Interviewer: The target is a DUF2489 domain-containing protein from Pseudomonadota: MQPSQATELNMFNHLNEDHQRELRAQIADCALALSQGAVPLLEGVRRLAALSFDGVGRNGDPDFGLFVAIDSQTDHLPAATARSFCSAAWLHQCDRELADVESFYGSDINSACERLIARFGSEA

The starting design is an 86-residue minibinder: MEALIRKIVRETAEVAERNLRRGIGMGSATFPAPKPVDPVFKMYPEVKRRIRRELRKRGIEADMIKLELVNLKSIVAYFMVRPIPR

Co-folded model of the target and the binder:
Amino acid sequence: MQPSQATELNMFNHLNEDHQRELRAQIADCALALSQGAVPLLEGVRRLAALSFDGVGRNGDPDFGLFVAIDSQTDHLPAATARSFCSAAWLHQCDRELADVESFYGSDINSACERLIARFGSEA
Amino acid sequence: MEALIRKIVRETAEVAERNLRRGIGMGSATFPAPKPVDPVFKMYPEVKRRIRRELRKRGIEADMIKLELVNLKSIVAYFMVRPIPR
Repeated sequence: MQPSQATELNMFNHLNEDHQRELRAQIADCALALSQGAVPLLEGVRRLAALSFDGVGRNGDPDFGLFVAIDSQTDHLPAATARSFCSAAWLHQCDRELADVESFYGSDINSACERLIARFGSEA
Repeated sequence: MEALIRKIVRETAEVAERNLRRGIGMGSATFPAPKPVDPVFKMYPEVKRRIRRELRKRGIEADMIKLELVNLKSIVAYFMVRPIPR
């Protein structure tokens, strides 16, 4: 006789619930840091998009849509850790594009961060 | 470089199709990153266009495709997809 699939799924569900609570706290923390300018704009945007992909808001959640779109649109811009492996000419072009992204999306990013903080930052 | 691009396009589409048959509308595929990395970043927009085209041939619409260089070793293609009605 084999153990029940339902028993194994129950154990997985309990672990998933703890993981989901941690992800929600990470979302609130990241949105706050991004809105306060405590992290570079693209770094914060990319982290929020990744958190949406990892579970909590992944099913077309409208509060993550802007971050997912910006992240996808800018994936050709190297992260800070990759810049030392890129040519200076390419980085100059990327920095011009990044400046345009920051100018165009800055206000919308702040508004979206406020919505995420309101949604995920309360434990009441 | 072109051989890697064709591999990324084909295998990402295959993973997306397999996931959708299982009712899963997202996922990823991982590939070795070449050096130097400049040409890879520069090619990301074209790679994503080819992935979307291949997915559409298979009746799949991508809501999001993102390429990421992970640990300077791997290119990961992330996707969110849904079937095209019909």

How does it sit?

Designer: Every structure and binding effect here is computed, not measured. The binder's second helix lies against target D75, H76 and the stretch from P78 to W90. Its second strand forms backbone hydrogen bonds with target S72 and D75, while binder M64 and M80 rest on target F53.

Interviewer: Take Y44E+K48S, in the second helix. Y44 lies against target D75 and H76; K48 salt-bridges to D75 and hydrogen-bonds to the target's S72 backbone. How would this candidate fare against its parent, the starting design?

Designer: Far worse, by prediction, with no reliable binding pose. Removing a positive charge and adding a negative one beside an aspartate probably hurts, as may losing the ring.

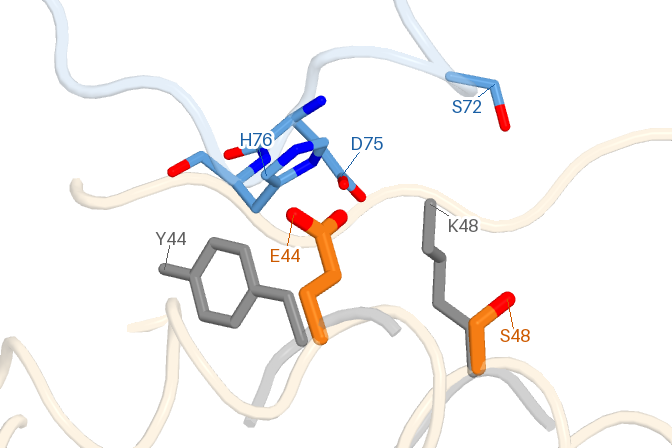
Y44E+K48S laid onto the parent's pose near target S72, D75 and H76, with old side chains gray, new ones orange and target residues blue. These views use one predicted model apiece and draw its polar contacts as dashes; a bond that most other predictions lack is treated as absent in the text.

Interviewer: Y44N+L72T replaces that tyrosine and a loop leucine touching target A82 and F85. Gain, loss or no change?

Designer: A large predicted loss, again without a dependable pose. Both replacements are smaller and more polar, so they likely cover the target less well.

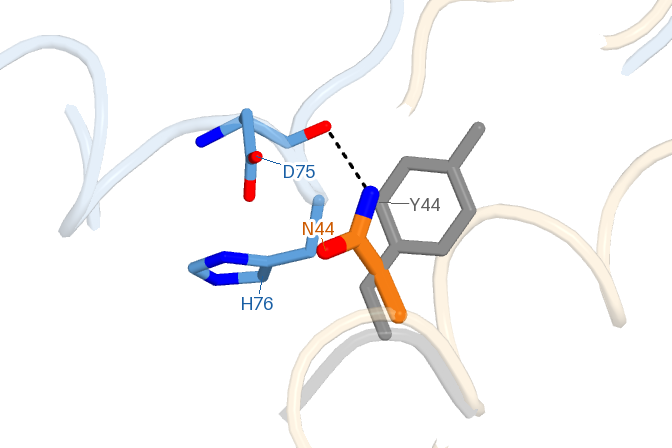
Y44N beside target D75 and H76.

Interviewer: L55A+R82S changes the second helix and third strand, where neither residue steadily touches the target. Is binding preserved, improved or reduced?

Designer: Predicted to improve, so this becomes the parent. The new residues make no steady contact either, leaving the gain unexplained.

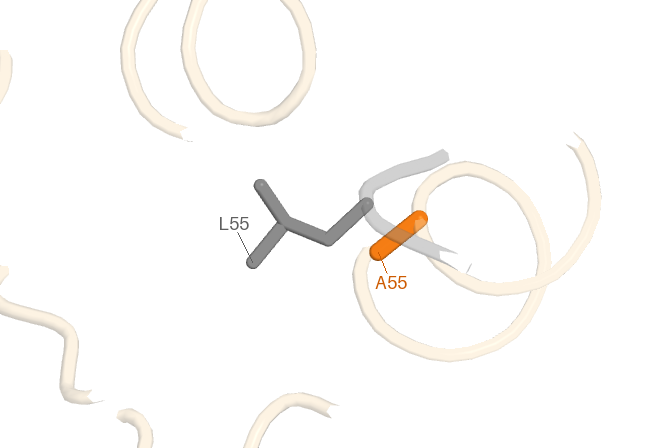
L55A, with no target residue close enough to draw.

Interviewer: K48Y+L67F replaces the lysine paired with target D75 and a second-strand leucine whose backbone bonds to that same aspartate. Is binding better, or not?

Designer: No, it's modelled as far worse, with no trustworthy placement. Tyrosine cannot form the salt bridge, and either new ring might crowd the site.

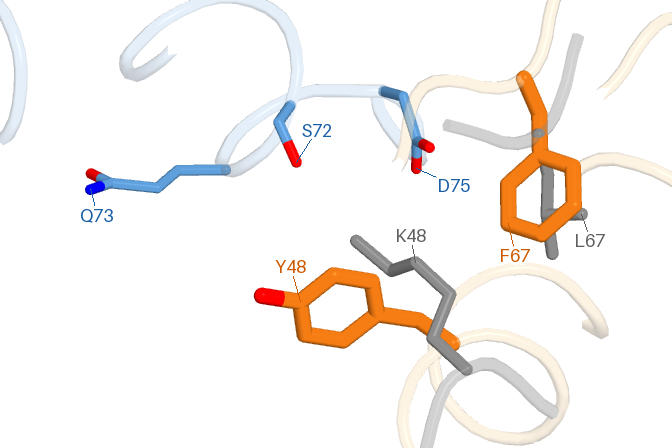
K48Y+L67F near target S72, Q73 and D75.

Interviewer: Loop residue V37 leans on target F85, while second-strand E61 has no steady contact. How would V37S+E61R compare with the parent?

Designer: Likely far better, and both mutations carry forward. S37 only grazes target F85 and C86, but binder P36 now meets F85. Binder F41 loses target L77, and R61 has no steady partner. The loop may settle better with proline against the aromatic ring, though neither mutation can be credited alone.

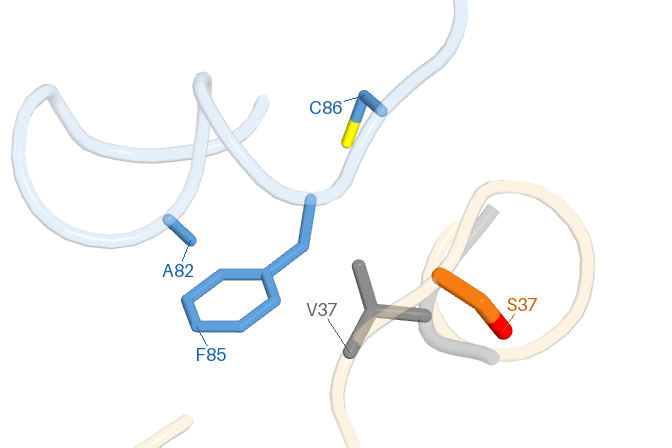
V37S near target A82, F85 and C86.

Interviewer: I24R+K35P alters two loop residues. I24 has no steady contact, and K35 rests on target F85. Gain, loss or no change?

Designer: A large computed loss, with no convincing pose. Proline could remove the lysine's contact and restrict the loop's shape.

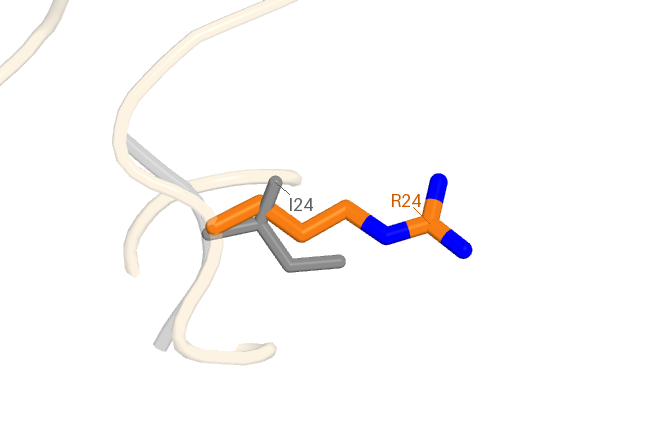
I24R laid onto the parent's pose, with no target residue close enough to draw.

Interviewer: Now I24R+S74H, where third-strand S74 also lacks a steady contact. Is binding preserved, improved or reduced?

Designer: Roughly preserved in the prediction, and the parent stays. R24 reaches target E8, while H74 finds no steady partner. Arginine seems tolerable here, which points toward K35P as the previous candidate's problem.

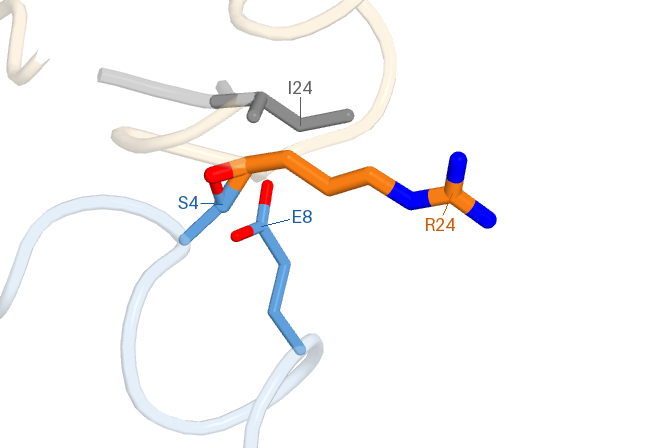
I24R near target S4 and E8.

Interviewer: In P39E+K66I, the second-helix proline has no steady contact, and the second-strand lysine salt-bridges to target D71. Better, or not?

Designer: Better, yes, as modelled, and this is the new parent. I66 gives up the salt bridge but lies against target F53, D71 and S72. Binder M64 moves from target F53 to A69, and binder V81 gains a backbone hydrogen bond to target N59. Isoleucine favors strands and plausibly suits the hydrophobic F53, although E39 could contribute despite having no steady contact.

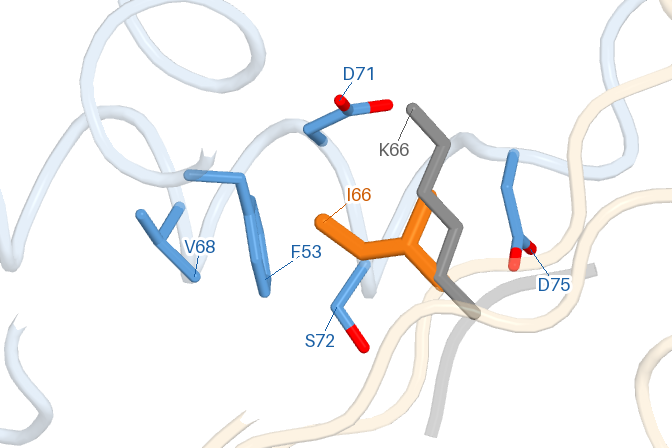
K66I among target F53, V68, D71, S72 and D75.

Interviewer: Second-helix F41 nestles among target H76, P78, A82 and C86, and second-strand L69 brushes A82. How would F41H+L69I fare?

Designer: Likely far worse, with no reliable pose. Histidine keeps a ring, but a smaller, more polar one that may fill this largely hydrophobic patch poorly.

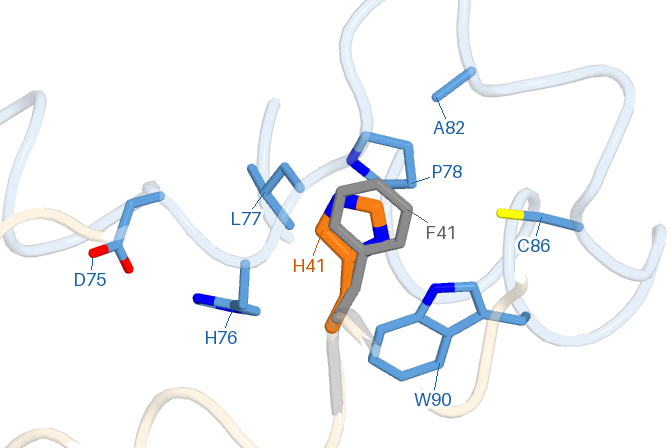
F41H laid onto the parent's pose near target H76, P78, A82, C86 and W90.

Interviewer: Loop residue G25 just reaches target N59, and second-strand I65 makes a backbone hydrogen bond to target S72. Gain, loss or no change from G25N+I65R?

Designer: A large predicted loss, despite new contacts. N25 hydrogen-bonds to target N59, R65 touches target F53, and binder P45 meets target H76. But the S72 backbone bond passes to binder M64, which leaves target V68 and A69, and binder M26 loses target R58. That suggests the strand slips out of register.

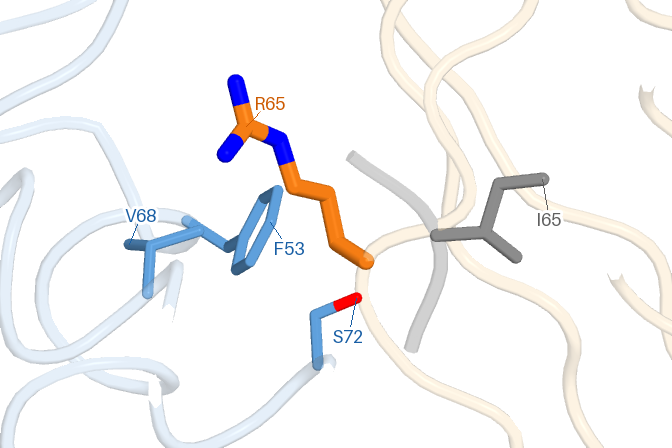
I65R near target F53, V68 and S72.

Interviewer: G25S+K48N changes that glycine and the lysine bound to target D75 and S72. Is binding preserved, improved or reduced?

Designer: Sharply reduced in the prediction, with the placement uncertain. Asparagine, like serine and tyrosine, lacks the positive charge that presumably holds D75. Losing glycine's flexibility may also matter.

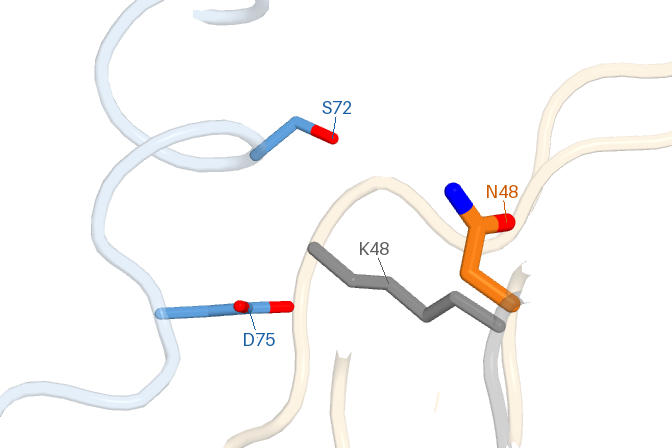
K48N laid onto the parent's pose beside target S72 and D75.

Interviewer: F41R+I65P replaces the ring beside target P78 and the strand residue bonded to target S72. Better, or not?

Designer: No, it's expected to be far worse, and no dependable pose emerges. Arginine brings charge into a mostly nonpolar patch, and proline lacks the backbone NH used in strand pairing. Either could be responsible.

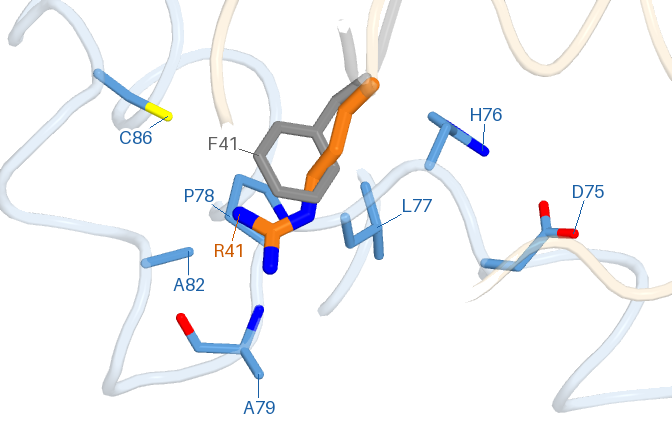
F41R laid onto the parent's pose near target H76, P78, A82 and C86.

Interviewer: Binder L72 touches target A82 and F85, and third-strand M80 touches target F53, N59 and V68. How would L72D+M80N compare?

Designer: Likely far worse, without a credible pose. Short polar side chains probably strip hydrophobic cover from both patches.

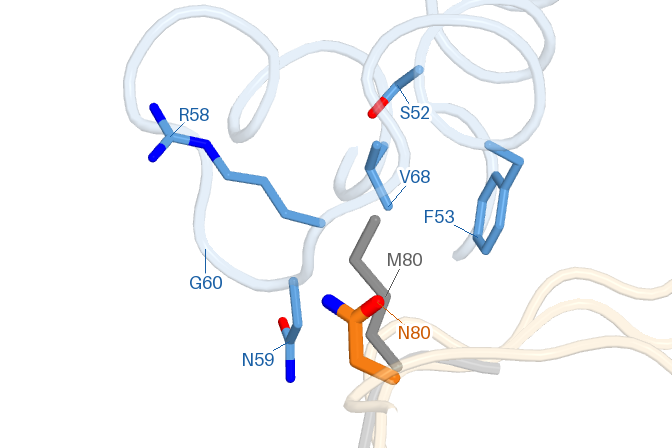
M80N laid onto the parent's pose near target F53, N59 and V68.

Interviewer: K48I+M80F swaps the lysine at target D75 and the methionine at target F53. Gain, loss or no change?

Designer: A large modelled loss, with no reliable placement. The salt bridge is again impossible, which might suffice. A rigid ring could also fit worse than flexible methionine.

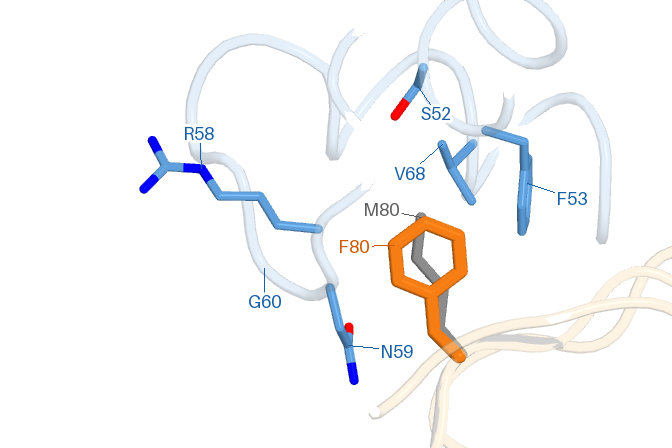
M80F laid onto the parent's pose near target F53, N59 and V68.

Interviewer: First-strand M26 lies against target F53 and R58, and second-helix K42 against target W90. After M26E+K42P, is binding preserved, improved or reduced?

Designer: Predicted to be greatly reduced. P42 keeps W90 and binder P45 gains target H76, but E26 only skims R58. Binder M80 loses target F53 and V68, and binder V81 loses its bond to target N59. Glutamate probably unsettles the hydrophobic cluster around F53, while proline may strain the helix.

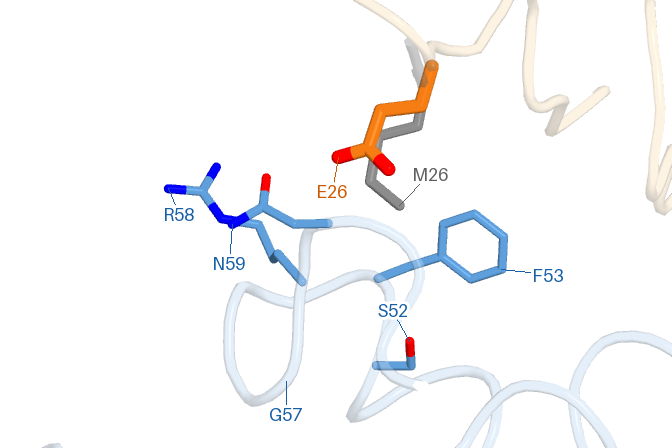
M26E near target F53, G57, R58 and N59.

Interviewer: Second-strand M64 touches target V68 and A69, and third-strand V81 bonds through its backbone to target N59. Is M64S+V81N better, or not?

Designer: Not better; predicted binding is about unchanged, so the parent stays. S64 only brushes V68, N81 keeps the backbone bond, and binder K35 picks up target F85. Neither original side chain appears essential.

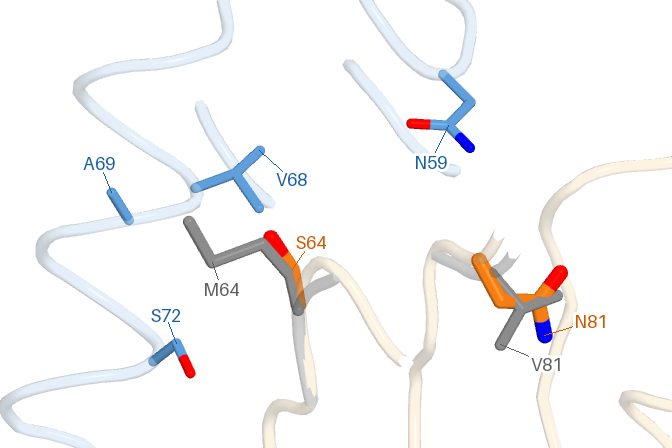
M64S+V81N near target N59, V68, A69 and S72.

Interviewer: Second-helix D38 touches target C86, S87 and W90, hydrogen-bonding to S87's side chain and backbone. Its neighbor F41 sits by target P78. How would D38S+F41L fare?

Designer: Likely far worse, with no convincing pose. Serine may be too short to keep those bonds. Leucine is hydrophobic but, like histidine and arginine, lacks phenylalanine's broad nonpolar face.

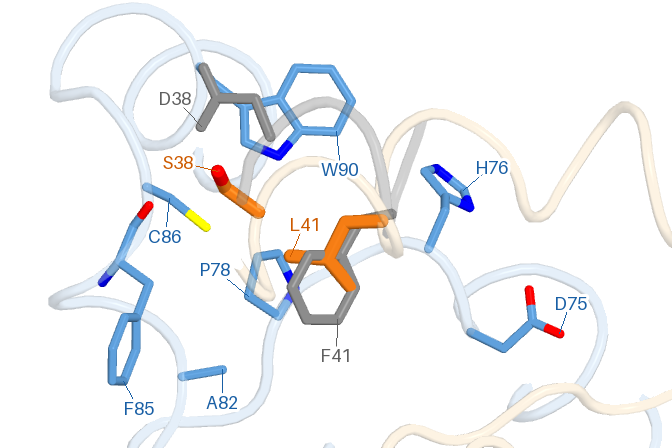
D38S+F41L laid onto the parent's pose near target H76, P78, A82, C86 and W90.

Interviewer: Which design comes out best overall?

Designer: The one carrying V37S+P39E+L55A+E61R+K66I+R82S. It is predicted to bind far better than the start, with a confidently modelled interface.

Its sequence is: MEALIRKIVRETAEVAERNLRRGIGMGSATFPAPKPSDEVFKMYPEVKRRIRREARKRGIRADMIILELVNLKSIVAYFMVSPIPR

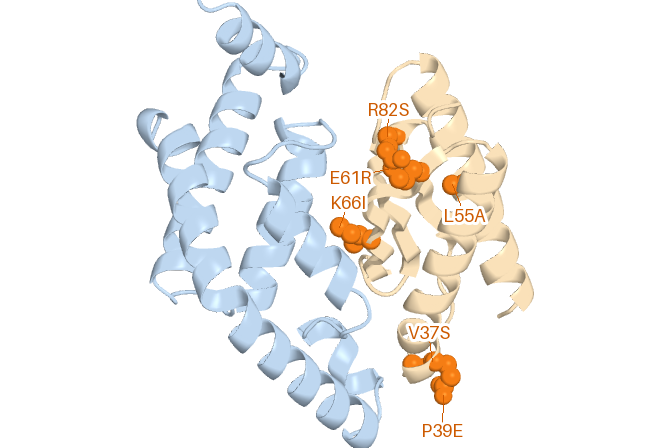
The final complex, with the target pale blue, the binder pale orange and side chains that differ from the start as orange spheres.

Interviewer: What does this target want from a binder?

Designer: The predictions favor a helix presenting an aspartate at 38 for target S87, a phenylalanine at 41 for the patch around target P78, a tyrosine at 44 over target D75 and H76, and a lysine at 48 for D75. Alongside, binder positions 65, 67 and 81 supply backbone hydrogen bonds to target S72, D75 and N59.

They also favor hydrophobic cover: binder M26, I66, Y78 and M80 around target F53, and binder P36 and L72 against target F85. Positions 24, 64, 74 and 81 appear more accepting of different side chains.

They disfavor losing the charge at 48 or the large rings at 41 and 44, putting polar residues at 26, 72 or 80, and introducing proline at 35, 42 or 65. Every mutation comes paired with another, so these individual preferences remain inferences.